# A nanobody against UPF0102 protein L21SP5_01635

The starting design is a 126-residue nanobody that sits on its target, the Bacteroidota UPF0102 protein L21SP5_01635, mainly through CDR3. All structures and binding outcomes here are computed, not measured.

Target: MSQHSETGKWGEALAVDFFAKKKFKIEATNWHWHNKEIDLIVSNQREIIFVEVKTRTAGVLAKPEEALTRAKQKHLLQAANAYIIDHDINKEARFDVITIWINGKQHNLKHTPNAFGPQW

Starting nanobody: QVQLQESGGGLVQAGGSLRLSCAASERTSSIYAMGWFRQGPGKEREFAAAIIWRSGNTYYADSVKGRFTISRDNDKNTVYLQMNSLKPDDTAVYYCAATALRIESQIGNELYYAYWGQGTQVTVSS

A model of the two together, with the target as the first chain:
């Protein structure tokens, strides 16, 4: 039995909770534009943050290609540009990654701010 | 969709000047910044210059500062790159780029530019 959609939903809920506790407004979750998706969009008075949420089950090795995938960065960039245009956003934009490891009923969360770049 | 069209490239002798133009489609009200990147033979693409559309603030790579001037014409949705005192090392394909992202601190980072022209060749002979 696959647990992928339930694990992914739990990971996304943990990411939302993380930013809500930091007093960010949750602007959108799973925002779609054409064939691209932004997992989480949050904001405060100065910034709008486009967040990629990576959820893993403990014991499953992280794939090296996630650290090297320029195509995924381009997709997120394109979707973020569309969001800003659609919503006439007037805030500094930022790209973050939330990585969550789930082990049964336990989890670990890592927040990587300003993750958009060559090592993304 | 923002579409960009470069023009003004060509062959010029060292010490000469060229002016590049980049016309944007009718969606310039959504554009935060436009700029120029260049890729020389065997090199990675690098930042040259950028302008923030509303403020008019300009930014230059150290390698072109004092020789290149970026400007804009709001009525024509066009940015220009005036290139003076050209050197053989300035030989490159010059790409116009644009972004709707409000990222002034990352203005020189090509990863933040979503819209790109096809490029125009500039060749500076010695």

Numbering is sequential along each chain, not by an antibody scheme, and mutations are always in the binder. Binder L101 lies among the target's helical A80, N81 and I84 and strand residues A93 and F95. Beside it, A100 hydrogen-bonds through its backbone to target N81, and R102 pairs backbones with target A93. Binder L111 and Y112 rest on target F116, while S30, in CDR1, meets target I85.

## CDR3 along the helix and strand

Is L111V predicted to make binding stronger or weaker?

Prediction: Neither; about equal. The smaller valine keeps leucine's contacts with target F116 and G117 and adds P118, so this CDR3 site seems to accept either hydrophobic side chain. The starting design remains the running best.

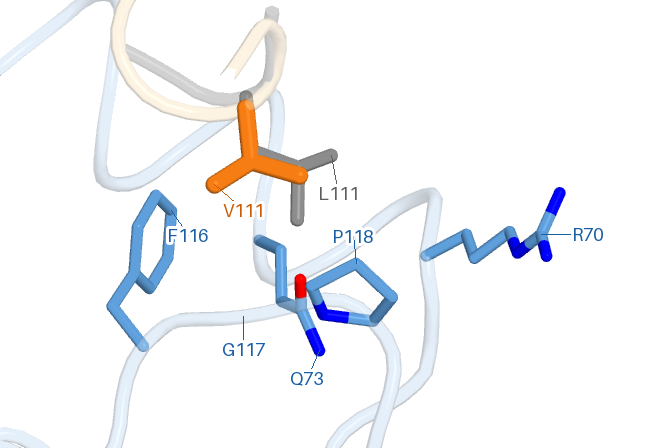
L111V near target F116, G117 and P118, with the old side chain gray, the new one orange and target residues blue. These views use one predicted model apiece and draw its polar contacts as dashes; the text goes by what most predictions agree on, which may be fewer bonds.

Would one anticipate weaker binding from A100N+L101V+Y115T?

Prediction: Yes, much weaker. All three original CDR3 residues touch target N81, and the variant has no reliable pose. Shortening the leucine and tyrosine while enlarging the alanine may spoil the fit against the helix, but their effects cannot be separated.

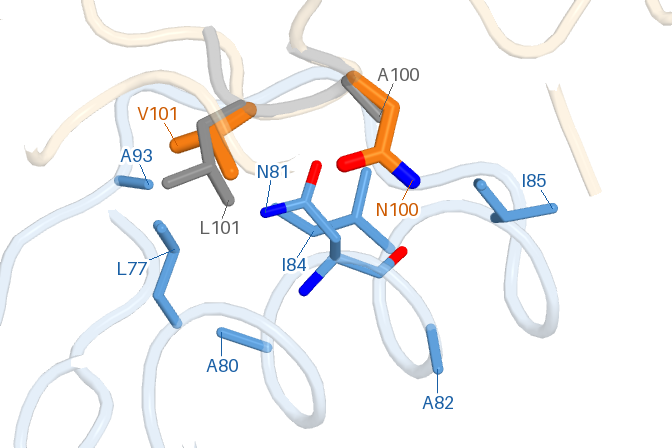
L101V and A100N, laid onto the earlier pose, near target N81, I84 and I85.

Would T99D+L101V+I103G likely compromise the binder's hold?

Prediction: Yes, severely, and the model cannot place the variant with confidence. Binder T99 only grazes target N81, as I103 does E92 and A93. Valine's shorter reach at 101 is a suspect, though the added charge and flexible glycine could also matter.

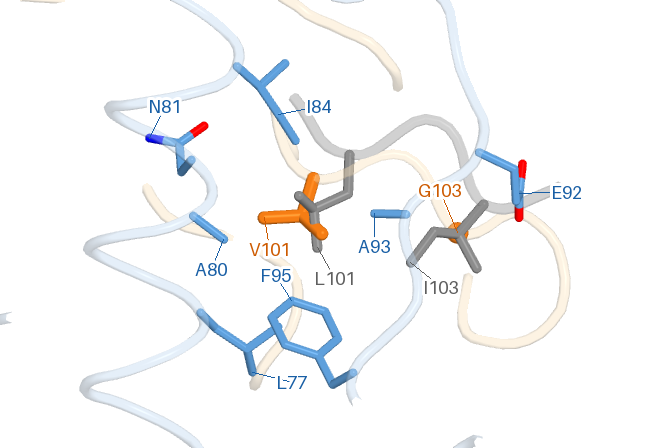
L101V and I103G near target I84, A93 and F95.

Does the L101Q+Y113W variant bind less well in the model?

Prediction: Yes, far less well, with no dependable pose. Glutamine brings a polar amide to leucine's largely hydrophobic site, a plausible cost. The bulkier tryptophan, replacing a tyrosine that just brushes target L77, may contribute.

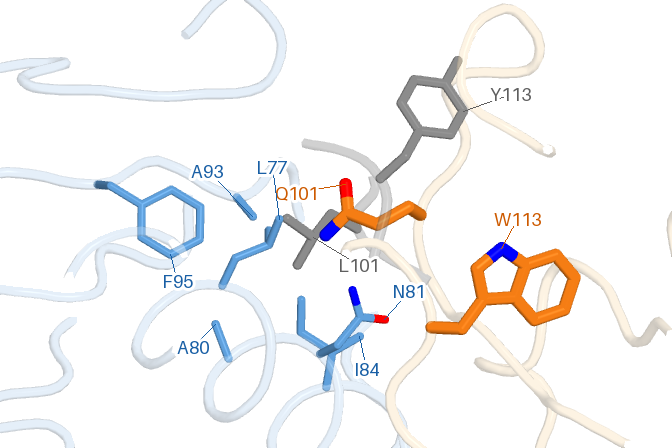
L101Q and Y113W near target L77, I84 and F95.

Which word fits the predicted binding of A100T+R102L, stronger or weaker?

Prediction: Weaker. Threonine adds hydrogen bonds to target N81. Leucine keeps the backbone pairing with target A93 and meets E92, but gives up arginine's hydrogen bond to N90. The extra bonds do not carry the pair, and neither mutation can be blamed alone.

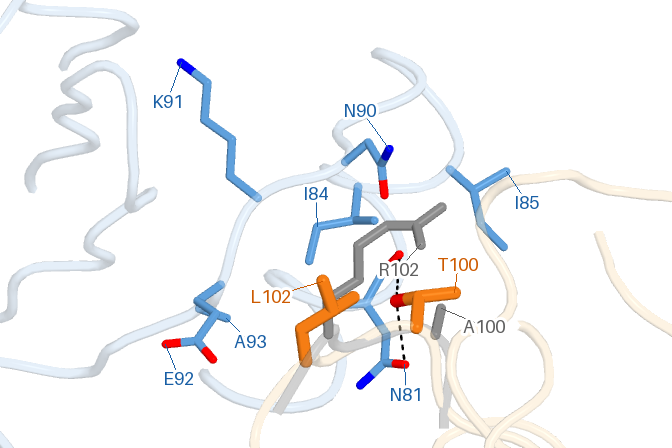
R102L and A100T near target N81, N90 and A93.

Would one expect L101Y to bind less well than the running best?

Prediction: Yes, weaker binding is expected, and the pose becomes uncertain. This mutation comes alone, suggesting that tyrosine's ring and hydroxyl fit poorly where leucine sits between target helix and strand.

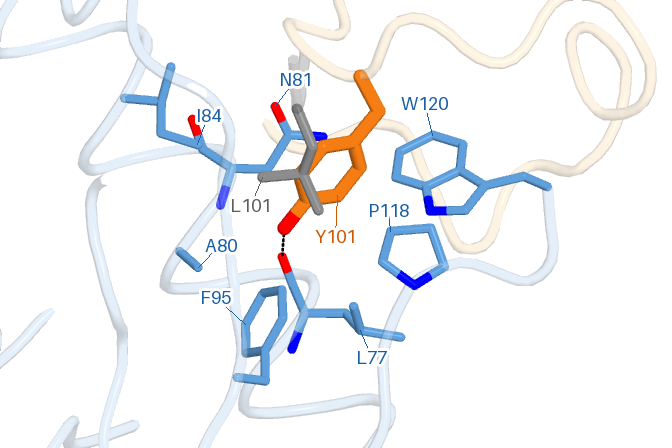
L101Y near target A80, N81, I84 and F95.

Is L101I+L111H+Y112N likely to loosen the hold?

Prediction: Yes. The pose shifts, and isoleucine keeps target N81 and F95 and gains L77, but leaves A80, I84 and A93. The more polar residues at 111 and 112 abandon target F116, and binder R102 loses its backbone pairing. These losses plausibly outweigh new contacts from binder S30 and Q106. The starting design is still the running best.

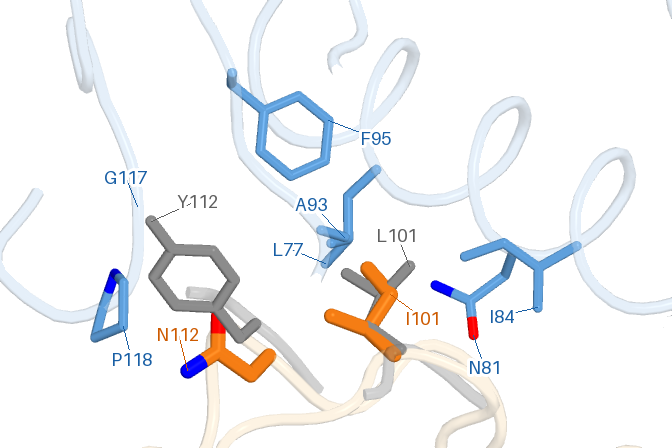
L101I and Y112N near target L77, F95 and P118.

## The strand edge and outlying loops

Is S55G+R102N+Q106M modelled to bind less well?

Prediction: No, better, and it becomes the running best. Asparagine keeps the backbone bond to target A93 and packs against E92, so arginine's bond to N90 appears dispensable. Neither 55, in CDR2, nor 106 touches the target steadily before or after. As the pose shifts, binder I103 gains target F95 and S30 bonds to D88, while L101, Y112 and A114 each shed a contact. No single mutation can claim the gain.

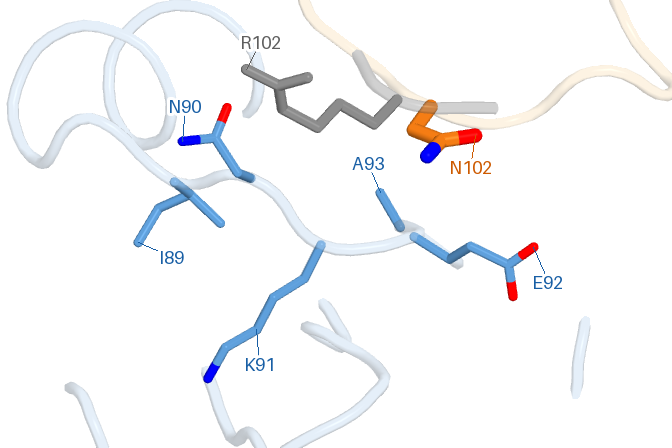
R102N near target N90, E92 and A93.

Stronger or weaker: what is forecast for S29Y?

Prediction: About equal, so it is not kept. Serine and tyrosine alike only skim target D88 from CDR1, which may explain the indifference. A salt bridge appears between binder E110 and target R70 without evident benefit.

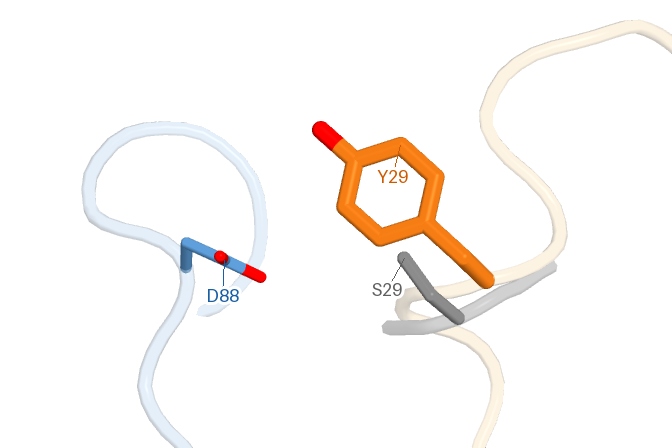
S29Y near target D88.

## CDR3 and the helical face

Would one anticipate poorer binding from L111Y?

Prediction: No, comparable binding. In the shifted pose, leucine only grazes target R70, Q73 and L77. Tyrosine leans on target K74, and binder M106 meets L77, but added bulk seems to offer little here. The running best stands.

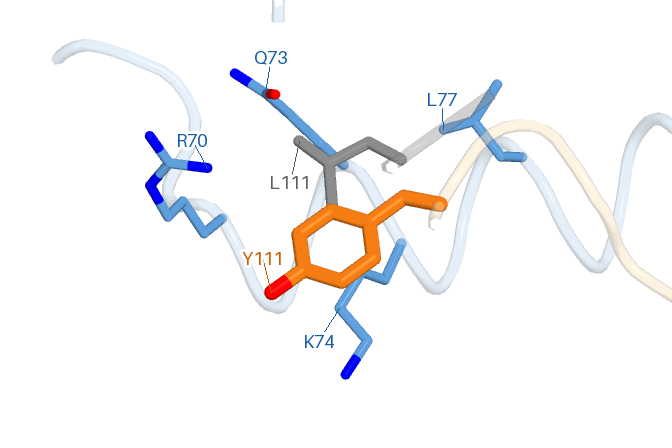
L111Y near target R70, K74 and L77.

Would T99S likely weaken the grip on the target?

Prediction: Unlikely; the grip probably tightens, making this the running best. Both hydroxyl-bearing residues hydrogen-bond to target N81. Binder M106 gains target L77, while S30 loses its bond to D88. Dropping a methyl group may let CDR3 settle more comfortably, though the contacts do not establish why.

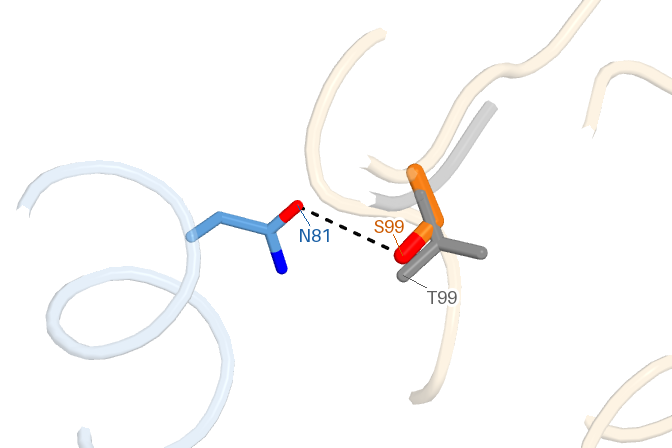
T99S near target N81.

Does the model have N109I binding less well?

Prediction: No, just as well, and it is left behind. This CDR3 position trades target W120 for P118, apparently an even exchange. Binder S30 regains target D88 and L111 meets L77, to no clear advantage.

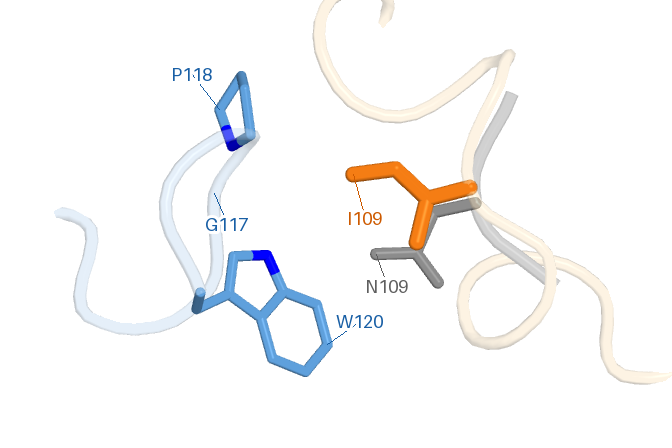
N109I near target P118 and W120.

Should Y59N+L111D make binding stronger or weaker?

Prediction: Stronger, and both mutations join the running best. Leucine by now lies against target R70 and K74. Aspartate keeps both contacts, adds W120 and forms a salt bridge with R70, while binder S30 bonds to D88 again. Charge complementarity is a reasonable explanation, but Y59N, in CDR2 and without steady contact either way, could contribute indirectly.

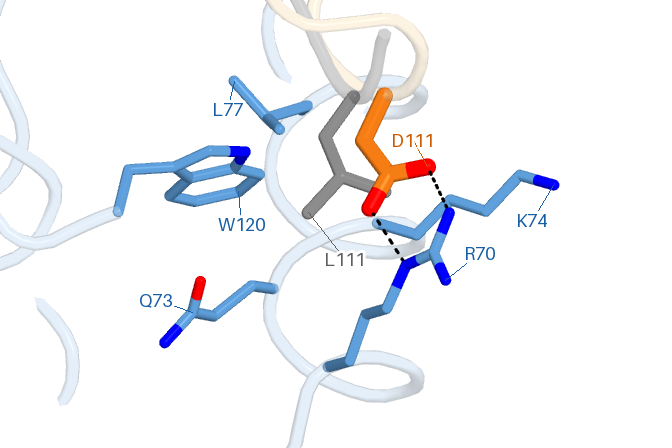
L111D near target R70, K74 and W120.

## CDR1 and CDR3 around the helix

Would one expect S30P+Y112D to bind less well?

Prediction: Yes, far less well, with no trustworthy pose. Binder S30 touches target I85 and bonds to D88; proline offers no hydrogen-bond donor and constrains the backbone. Aspartate replaces a ring that lightly touches target L77 and N81, adding a charge next to binder D111. Either could be responsible.

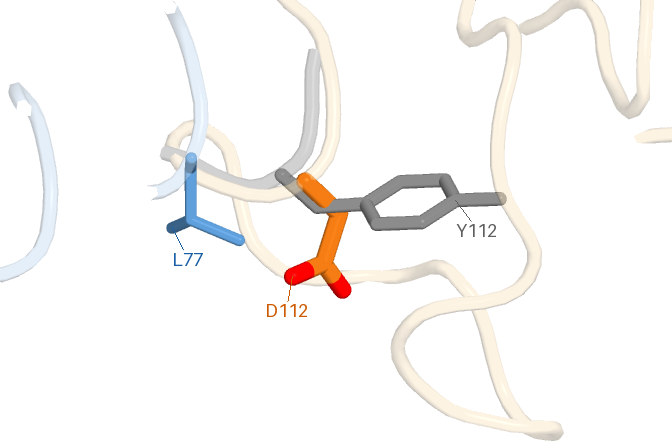
Y112D, laid onto the earlier pose, near target L77.

Would A33S likely compromise the hold?

Prediction: Unlikely; it probably stays the same. Neither residue at this CDR1 position steadily contacts the target, so the added hydroxyl seems immaterial and is not kept.

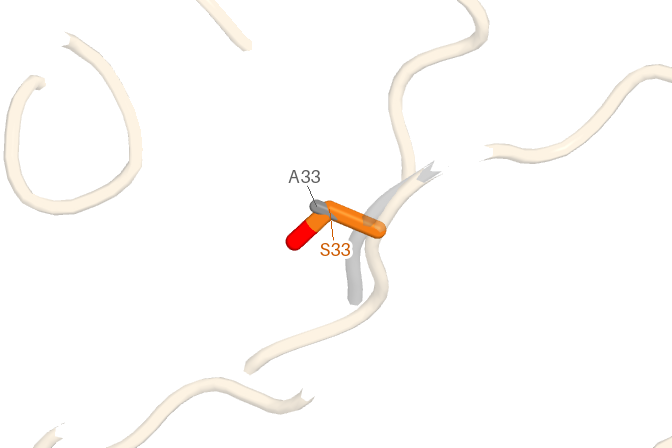
A33S, with no target residue close enough to be drawn.

Is L101Y, made on the present running best, predicted to bind less well?

Prediction: Yes, far less well. Tyrosine hydrogen-bonds to the target backbone at L77 and N81 and reaches P118, but loses leucine's A80 and F95. The binder shifts: N102 loses target E92 and its pairing with A93, and S30 leaves I85. New contacts from binder V2 and S29 do not compensate. The ring appears to pry CDR3 off the strand.

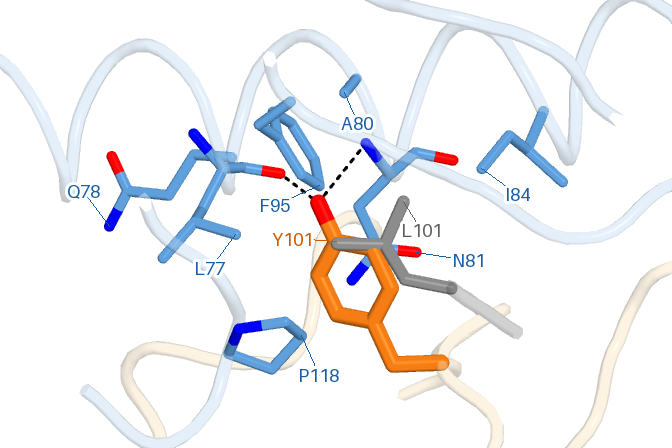
L101Y near target L77, N81, F95 and P118.

## What this target wants

The overall best carries S55G+Y59N+T99S+R102N+Q106M+L111D. It is predicted to bind far better than the start, with a confidently modelled interface.

Final nanobody: QVQLQESGGGLVQAGGSLRLSCAASERTSSIYAMGWFRQGPGKEREFAAAIIWRGGNTNYADSVKGRFTISRDNDKNTVYLQMNSLKPDDTAVYYCAASALNIESMIGNEDYYAYWGQGTQVTVSS

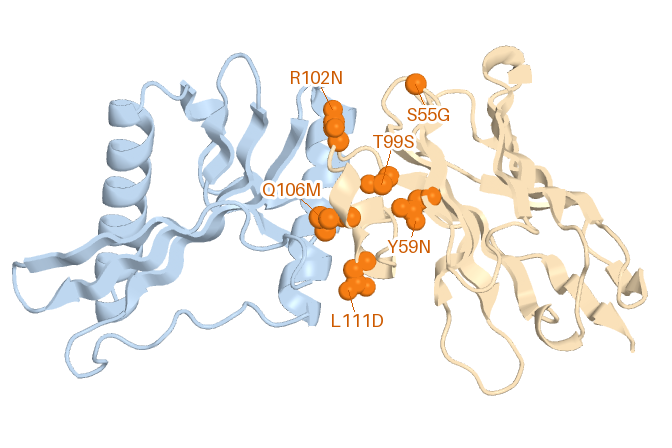
The final complex, with the target pale blue, the binder pale orange and side chains that differ from the start as orange spheres.

The predictions favor leucine at binder 101, against target L77, A80, N81 and F95, with I103 and M106 extending the hydrophobic contact. They favor small residues, S99 and A100, bonding to target N81, with A114 and Y115 packed alongside. Asparagine at 102 preserves the backbone pairing with target A93. Position 111 tolerates varied side chains, and the best design places aspartate there against target R70. Binder S30 supports the edge at target I85 and D88.

Above all, the predictions argue against replacing L101: tyrosine fares worse alone, as do valine, glutamine and isoleucine alongside other mutations. They also disfavor S30P+Y112D, and extra hydrogen bonds bought at the expense of the central packing and strand pairing.